# Minibinder variants against an SRPBCC domain-containing protein

The starting design is an 83-residue helical minibinder: NDNFDIDDDDEFDRAVITTYHALMAADRGDDGPAARERIKRLLRAALEGARRHVAAGIDVQENRLLALSFTLTLRLYGVPVPN

Its target is an SRPBCC domain-containing protein, taken as this sequence: MNLLTPLLIMTPAATFAYNASTTRTTFLRETTVSATIKADEAIIWALLTNASDHPRWNSTIASLQGTFAPGEKIVLKSTLEAKRSFKLKVKEFQSAKKLVWGDGKVQRTFTLKNNSDGTVTFTMTERIGGLMFPMHAKYIPSFDDSFNTFAADLKKQIDPIQNKAL

Co-folded model of the target and the binder:
């Protein structure tokens, strides 16, 4: 799918556009965004896993508290649903590769793939589902714009850090 | 009160979300015999509402998904529901 912004006529200050995609089946909604970033995966991982630092750079997260280790609890406030706190559990933690958190209905997965050319592909996926999902699906906002913003904020934060690390 | 006029759109929406919340409470442990009987009544009413909306041609795709969810959930609660 082509990007919605006119990429080739963008000014030097233009923000990159990302195309989050959403699929829906009867009992599941899945939203995914990917971004290929010129960076060391350790830098991306440090930003993703510093829970209390997220609100500084990530406009999609109002607060994030807790310990990123398997079985540990975290508390998330998203700016999309700023009045709700989500109590989640860390399901997987593979340093610089994979982070999964969720509860019984919602699961968010982060992966980093080192492309061996100085870039890393960041992928973030959110799955919401279950037998009762159709009963409240219409009250769950689309995540597409929030996911695009997350990817853009991550890229924007990384570029200065990567340059300074040299 | 679980007494819904399922032909009224706002009342039907309230029946659906009330059913969802009752099921969520059961997942958290509020699932004694009275809660289970209430859930069955809510599911039956919500299923009937979804079916009437499909028959009336109102939001057919959404209401078919609702009807499937209510049907499968009723079956988990031991209530036979014809296909």
């Amino acid at each position: 799918m082509n990007l919605l912004t006119p990429l080739l006529i963008m000014t030097p200050a233009a923000t990159f556009a990302y195309n989050a995609s959403t699929t829906r089946t009867t009992f599941l909604r899945e939203t995914t965004v990917s971004a290929t970033i010129k960076a060391d995966e350790a830098i991306i991982w440090a930003l993703l896993t510093n829970a209390s630092d997220h609100p500084r750079w990530n406009s999609t997260i109002a607060s994030l508290q807790g310990t990123f280790a398997p079985g540990e609890k975290i508390v998330l406030k998203s700016t999309l649903e700023a009045k709700r706190s989500f109590k989640l559990k860390v399901k997987e933690f593979q340093s610089a590769k994979k982070l999964v958190w969720g509860d019984g209905k919602v699961q968010r997965t982060f992966t980093l793939k080192n492309n061996s050319d100085g870039t890393v592909t960041f992928t973030m996926t959110e799955r919401i589902g279950g037998l009762m999902f159709p009963m409240h699906a219409k009250y769950i906002p689309s995540f597409d714009d929030s996911f695009n913003t997350f990817a853009a904020d991550l890229k924007k934060q990384i570029d200065p850090i990567q340059n300074k690390a040299l | 009160n679980d007494n819904f006029d399922i032909d009224d759109d706002d009342e039907f929406d309230r029946a659906v979300i009330t059913t969802y919340h009752a099921l969520m409470a059961a997942d958290r442990g509020d699932d004694g015999p009275a809660a289970r009987e209430r859930i069955k009544r809510l599911l039956r009413a919500a299923l009937e509402g979804a079916r009437r909306h499909v028959a009336a041609g109102i939001d057919v795709q959404e209401n078919r998904l609702l009807a499937l969810s209510f049907t499968l959930t009723l079956r988990l609660y031991g209530v036979p529901v014809p296909n």

All structures and binding effects described here are computed predictions, not measurements.

The binder rests on the target with helices 1 and 3. On helix 1, Val16, Tyr20 and Leu23 gather around target Met135, and Tyr20 also hydrogen-bonds to target His136. Tyr20, Leu23 and Met24 cover target Met132, with Met24 also reaching target Lys105. Binder Ile17 lies against target Tyr139, and binder Asp13 forms a salt bridge with target Lys138.

On helix 3, Leu65, Leu68, Leu72 and Leu76 line the target's loop residues Thr26, Phe27 and Leu131. Binder Leu66 and Ser69 meet target Pro134, while binder Phe70 meets target Met135. Ser69 also hydrogen-bonds to the backbone of target Leu131.

## The middle of helix 1 and the end of helix 3

The first design combines Y20F and L76M, and is predicted to bind far less strongly than the starting sequence. Binder Tyr20 loses the hydroxyl available to target His136, while a flexible methionine replaces the leucine against target Leu131. The model cannot place the variant reliably, and either swap could be responsible. The start remains the parent sequence, the best design so far and the one on which the next is built.

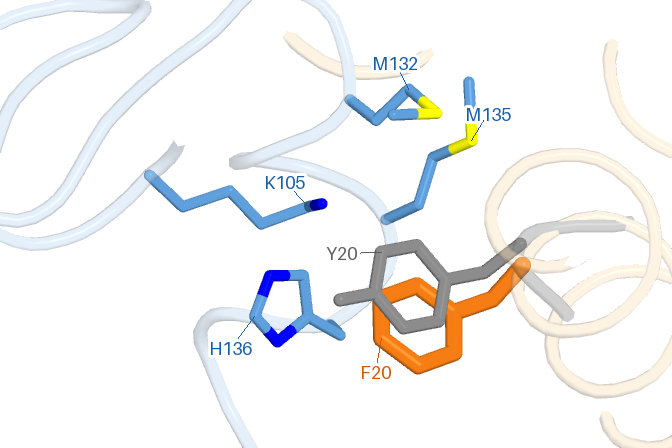
Y20F is overlaid on the parent pose, with the old side chain gray, the new one orange, and target Lys105, Met132, Met135 and His136 blue. Throughout, dashed lines are the polar contacts of just the one model drawn; the discussion ignores those that don't recur across predictions.

In this model, I17M appears to leave the binder better at binding the target. Both isoleucine and methionine lie against target Tyr139, so the contacts alone do not explain the gain. A longer, unbranched chain may settle more comfortably on the aromatic ring. I17M joins the parent sequence.

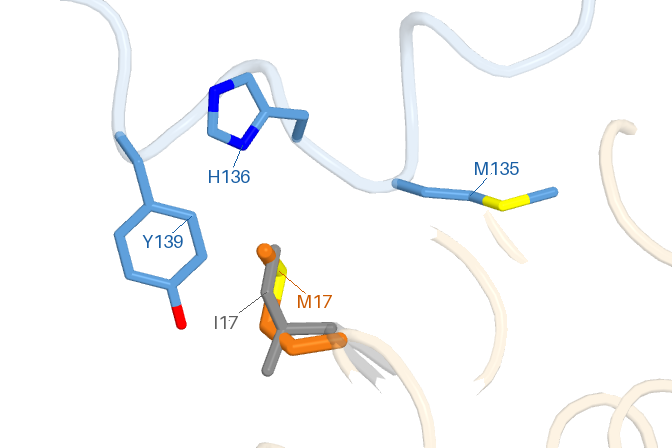
I17M is shown with target Met135, His136 and Tyr139.

With M24I in place, the binder is predicted to underperform the parent sequence by a wide margin. In this parent, binder Met24 leans on target Lys105, whereas the variant has no dependable pose. Isoleucine is shorter and branches near the backbone, so it may fit poorly beside the lysine. Met24 stays.

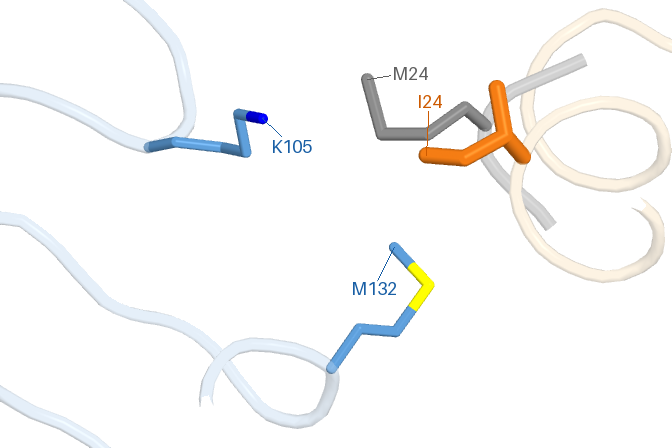
M24I is shown with target Lys105 and Met132.

## Helix 3 along target Leu131 and Pro134

The S69G design is assessed for binding, and its predicted binding is much weaker than that of the parent sequence. Glycine has no side chain to hydrogen-bond to the backbone of target Leu131 or rest on target Pro134, and it tends to destabilize helices. Any of these effects could explain why the binder's placement becomes uncertain. The swap is dropped.

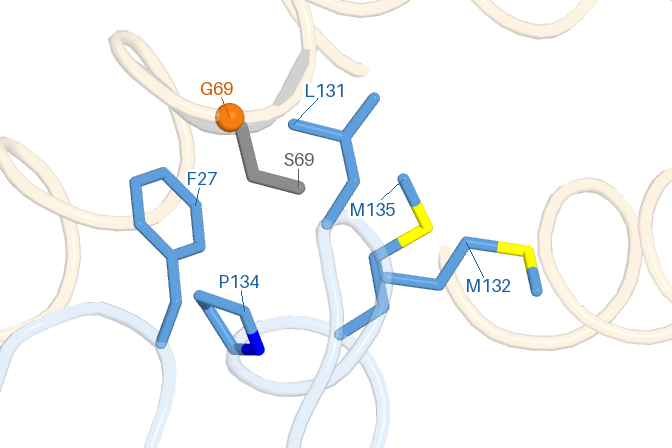
S69G is overlaid on the parent pose beside target Phe27, Leu131, Met132, Pro134 and Met135.

In the model, L66F with T73R appears to leave the binder far worse at binding. Binder Leu66 sits against target Pro134 and Met135, while binder Thr73 only grazes target Leu131 and Met135. The swaps bring bulk and a charge to a nonpolar patch, but no reliable pose emerges to show what either does. Neither is kept.

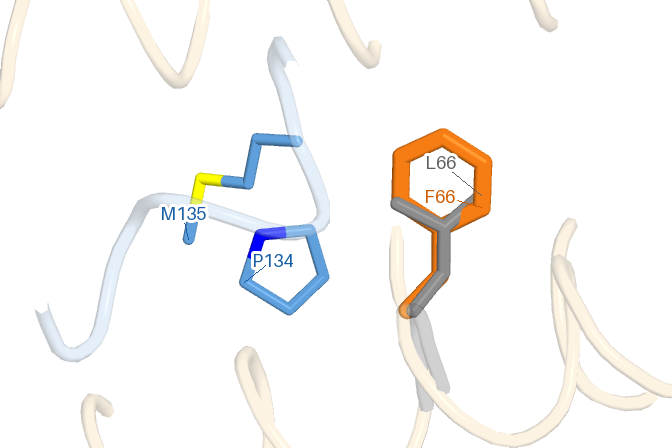
L66F is overlaid on the parent pose beside target Pro134 and Met135.

With L72V, the binder is expected to fall far short of the parent sequence. Binder Leu72 spans target Phe27 and Leu131. Valine is one carbon shorter and may fail to reach both loops, though the variant's structure is too uncertain to confirm this. Leu72 stays.

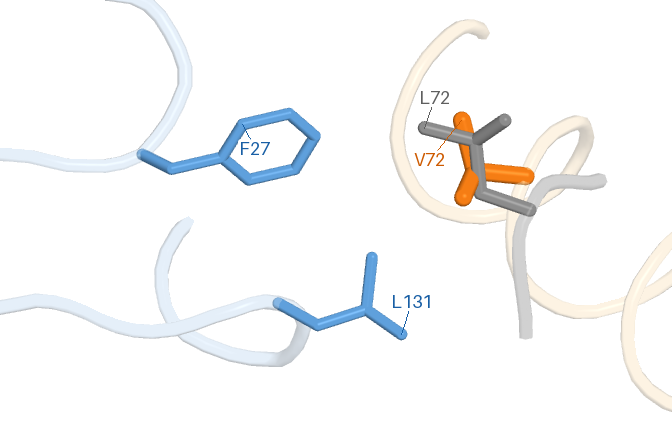
L72V is shown with target Phe27 and Leu131.

## The ends of helix 1

Assessed for binding, the design carrying D9P and D27E is predicted to bind more strongly than the parent sequence. Binder position 9 makes no lasting target contact as either aspartate or proline. Binder Asp27 only brushes target Met132, but Glu27, longer by one methylene, forms a salt bridge with target Lys105. That bridge is a plausible source of the gain, although proline might also help at the start of the helix, and this design does not separate them. Both swaps are carried forward.

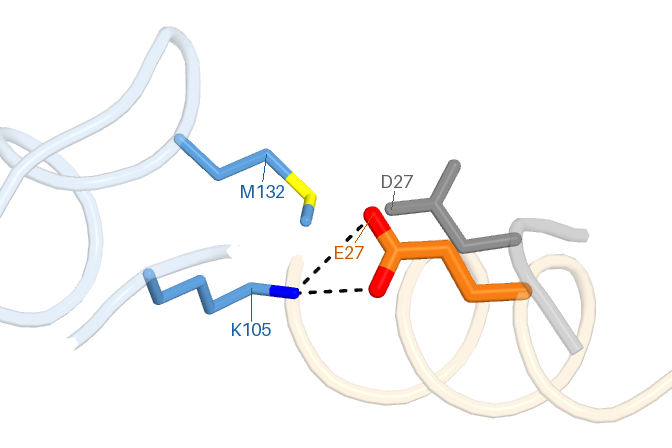
D27E is shown with target Lys105 and Met132.

## Around target Met135

As modelled, V16M leaves the binder much worse at binding the target. Binder Val16 is one of several side chains surrounding target Met135. A longer residue may crowd this cluster, and the model finds no convincing placement for the variant. Val16 stays.

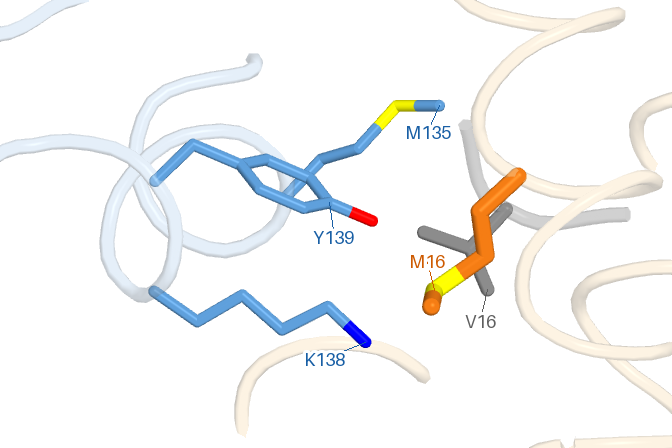
V16M is shown with target Met135, Lys138 and Tyr139.

With Y20I and S69L in place, the binder is predicted to trail the parent sequence badly. The first swap removes the ring covering target Met132, Met135 and His136. The second removes the hydroxyl that bonds to the backbone of target Leu131. The resulting pose is unreliable, the two effects cannot be separated, and both swaps are dropped.

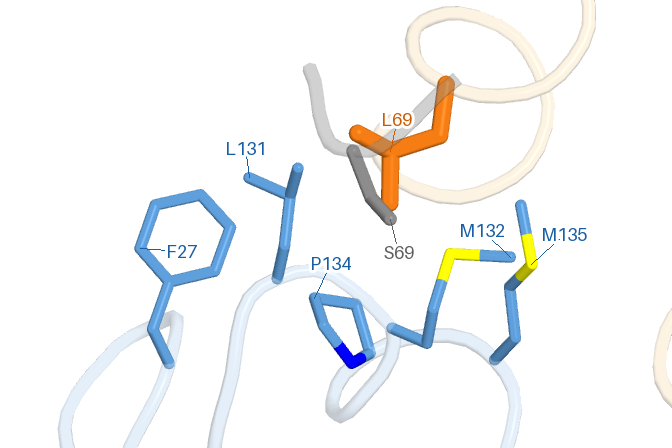
S69L is shown with target Phe27, Leu131, Met132, Pro134 and Met135.

For the L43F design, computed binding is far weaker than for the parent sequence. Binder Leu43, on helix 2, scarcely reaches target Met135, and phenylalanine makes fuller contact with it. However, binder Met24 loses its contact with target Lys105, and binder Leu76 loses target Leu131. The larger ring may nudge the neighboring helices out of position, gaining one contact at the expense of others. Leu43 stays.

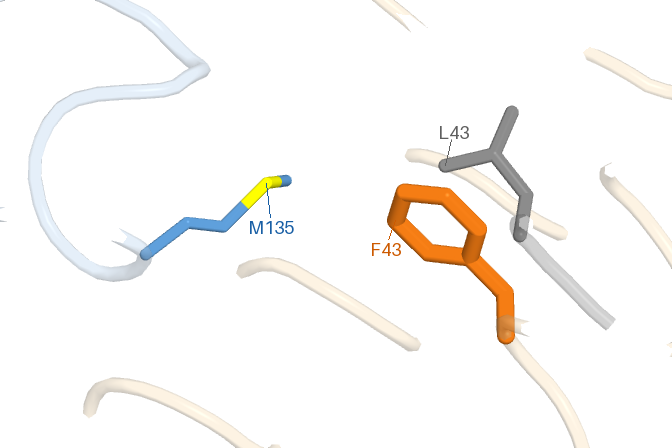
L43F is shown with target Met135.

In this model, D13R with M17T appears to make binding far worse. Arginine puts a positive charge where binder Asp13 pairs with target Lys138, and threonine offers target Tyr139 less nonpolar surface than binder Met17 does. Either change could account for the lack of a settled pose. The parent sequence is unchanged.

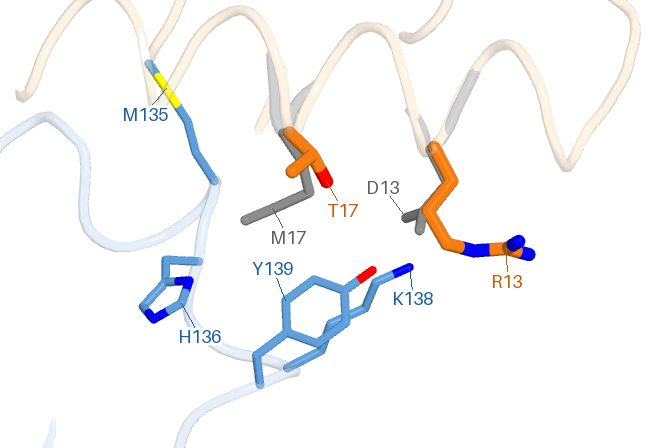
M17T and D13R are overlaid on the parent pose beside target Met135, His136, Lys138 and Tyr139.

## The center of helix 3 and the Lys105 contact on the target

With S69I, the binder is predicted to underperform the parent sequence severely. Isoleucine cannot reproduce the serine's hydrogen bond to the backbone of target Leu131, and it adds bulk near target Pro134. No trustworthy pose results. Since both smaller and larger replacements fare poorly, the missing hydroxyl is the simplest shared explanation. Ser69 stays.

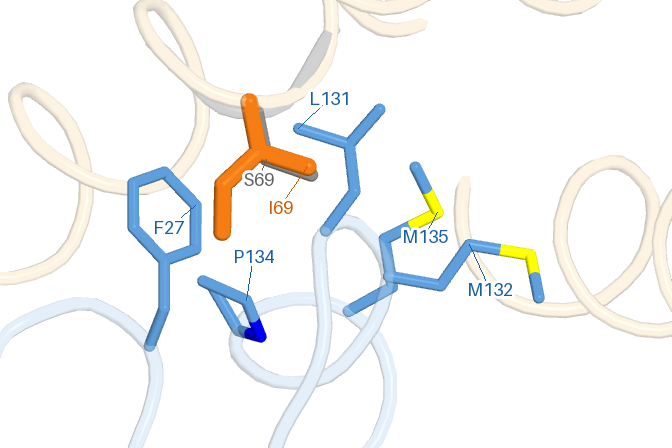
S69I is overlaid on the parent pose beside target Phe27, Leu131, Met132, Pro134 and Met135.

When E27K and L66F are assessed together, modelled binding is much weaker than for the parent sequence. Lysine replaces the binder's acidic partner for target Lys105 with a like charge, while phenylalanine may crowd target Pro134 and Met135. The binder's position is unresolved. L66F again comes with a second swap, so its own cost is unknown. Neither is kept.

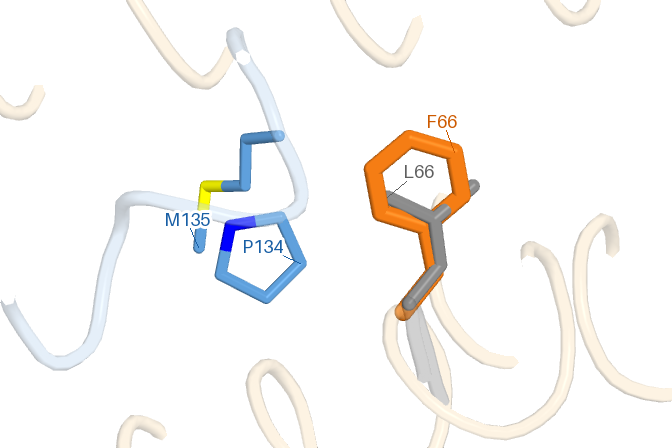
L66F from this pair is overlaid on the parent pose beside target Pro134 and Met135.

The model suggests that F70R leaves the binder far worse at binding. Binder Phe70 presses against target Met135, a favorable pairing of aromatic ring and sulfur-containing chain. Arginine would probably bury a charge there, and the variant cannot be placed with confidence. Phe70 stays.

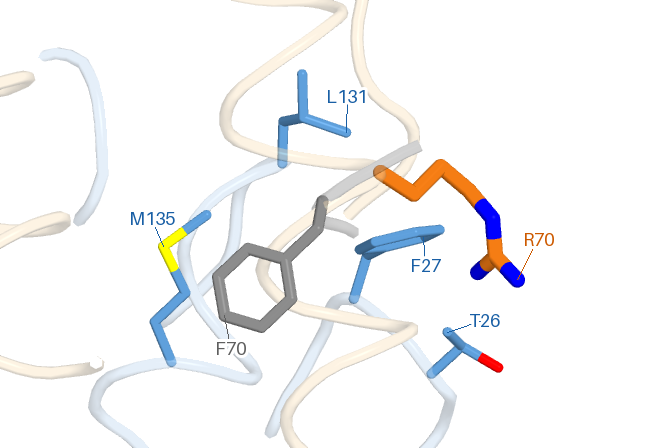
F70R is overlaid on the parent pose beside target Thr26, Phe27, Leu131 and Met135.

## Near target Arg24, Thr26 and Lys105

With L65R in place, the binder is predicted to outbind the parent sequence. Binder Leu65 touches target Thr26. Arg65 keeps that contact and also lies against target Arg24, despite their like charges, while binder Glu62 gains a salt bridge to the same target arginine. The added packing and bridge may outweigh the repulsion. L65R joins the parent sequence.

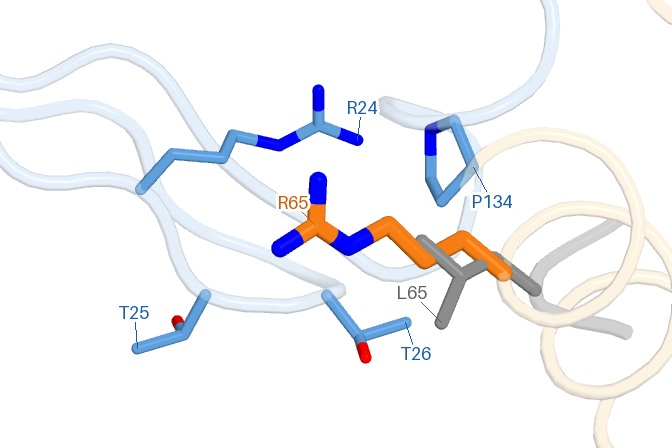
L65R is shown with target Arg24, Thr25, Thr26 and Pro134.

Assessed for binding, the M24R design is predicted to bind about as strongly as the parent sequence. Binder Met24 rests on target Lys105. Its arginine replacement rests on target Met132 instead and brings a positive charge near that lysine. The new packing may roughly offset the lost contact and the repulsion. The parent keeps Met24.

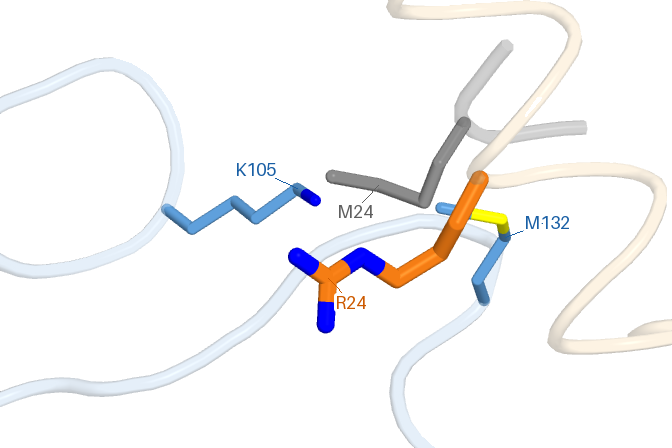
M24R is shown with target Lys105 and Met132.

In this model, E27Q with L66N appears to weaken binding greatly. Glutamine lacks the charge for a salt bridge to target Lys105, and asparagine puts a polar amide where binder Leu66 covers target Pro134 and Met135. The pose is uncertain, and the loss cannot be assigned to one swap. Both are dropped.

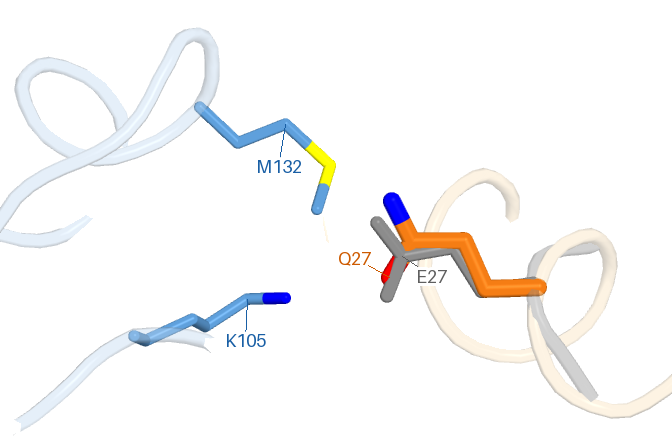
E27Q is overlaid on the parent pose beside target Lys105 and Met132.

With Y20N and L68V, the binder is expected to fall far behind the parent sequence. It adopts a different pose. Where binder Tyr20 covers target Met132, Met135 and His136, Asn20 touches target Gly130 and hydrogen-bonds to the backbone of target Leu131. Binder Leu68 meets target Thr26 and Phe27, but Val68 makes no consistent contact. The new hydrogen bond seems a poor exchange for the packing lost at both positions, and neither swap is kept.

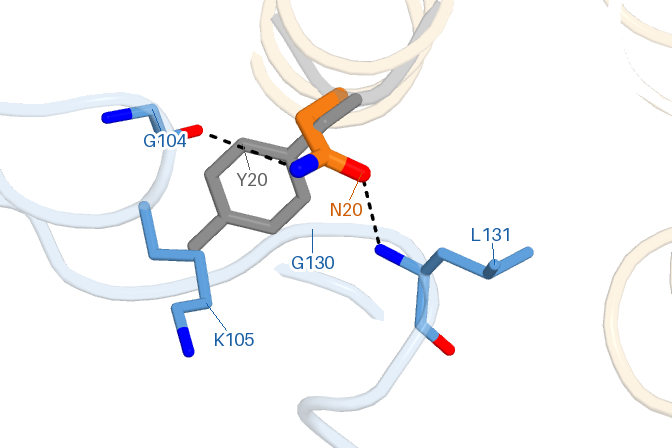
Y20N is shown with the parent binder overlaid on the new pose, beside target Gly104, Lys105, Gly130 and Leu131.

## The whole interface

The best design carries D9P, I17M, D27E and L65R: NDNFDIDDPDEFDRAVMTTYHALMAAERGDDGPAARERIKRLLRAALEGARRHVAAGIDVQENRRLALSFTLTLRLYGVPVPN

It is predicted to bind far better than the start, and its interface is modelled with confidence.

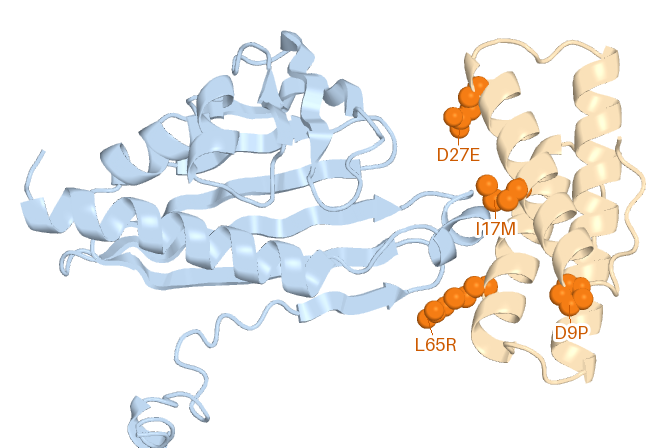
The final complex shows the target in pale blue and the binder in pale orange, with side chains that differ from the start as orange spheres.

The predictions favor a closely fitted nonpolar center. Binder Val16, Tyr20, Leu23, Leu66 and Phe70 surround target Met135, with the broad Tyr20 ring also covering target Met132 and His136. Methionine is preferred to isoleucine at binder position 17, against target His136 and Tyr139. Leucines at binder positions 68 and 72 reach target Phe27, and a small hydroxyl-bearing serine at 69 bonds to the backbone of target Leu131.

Around this center, the favored design pairs acids with the target's basic residues: binder Asp13 with Lys138, Glu27 with Lys105, and Glu62 with Arg24. Arginine is favored at binder position 65, close to Glu62. Binder position 24 accepts a long chain, either methionine or arginine, but not isoleucine.

Single swaps argue against added bulk at binder positions 16 and 43, a shorter chain at 72, a positive charge at 70, and loss of the serine at 69. Paired swaps suggest, less firmly, keeping Tyr20, Leu66, Leu68 and the acids at 13 and 27.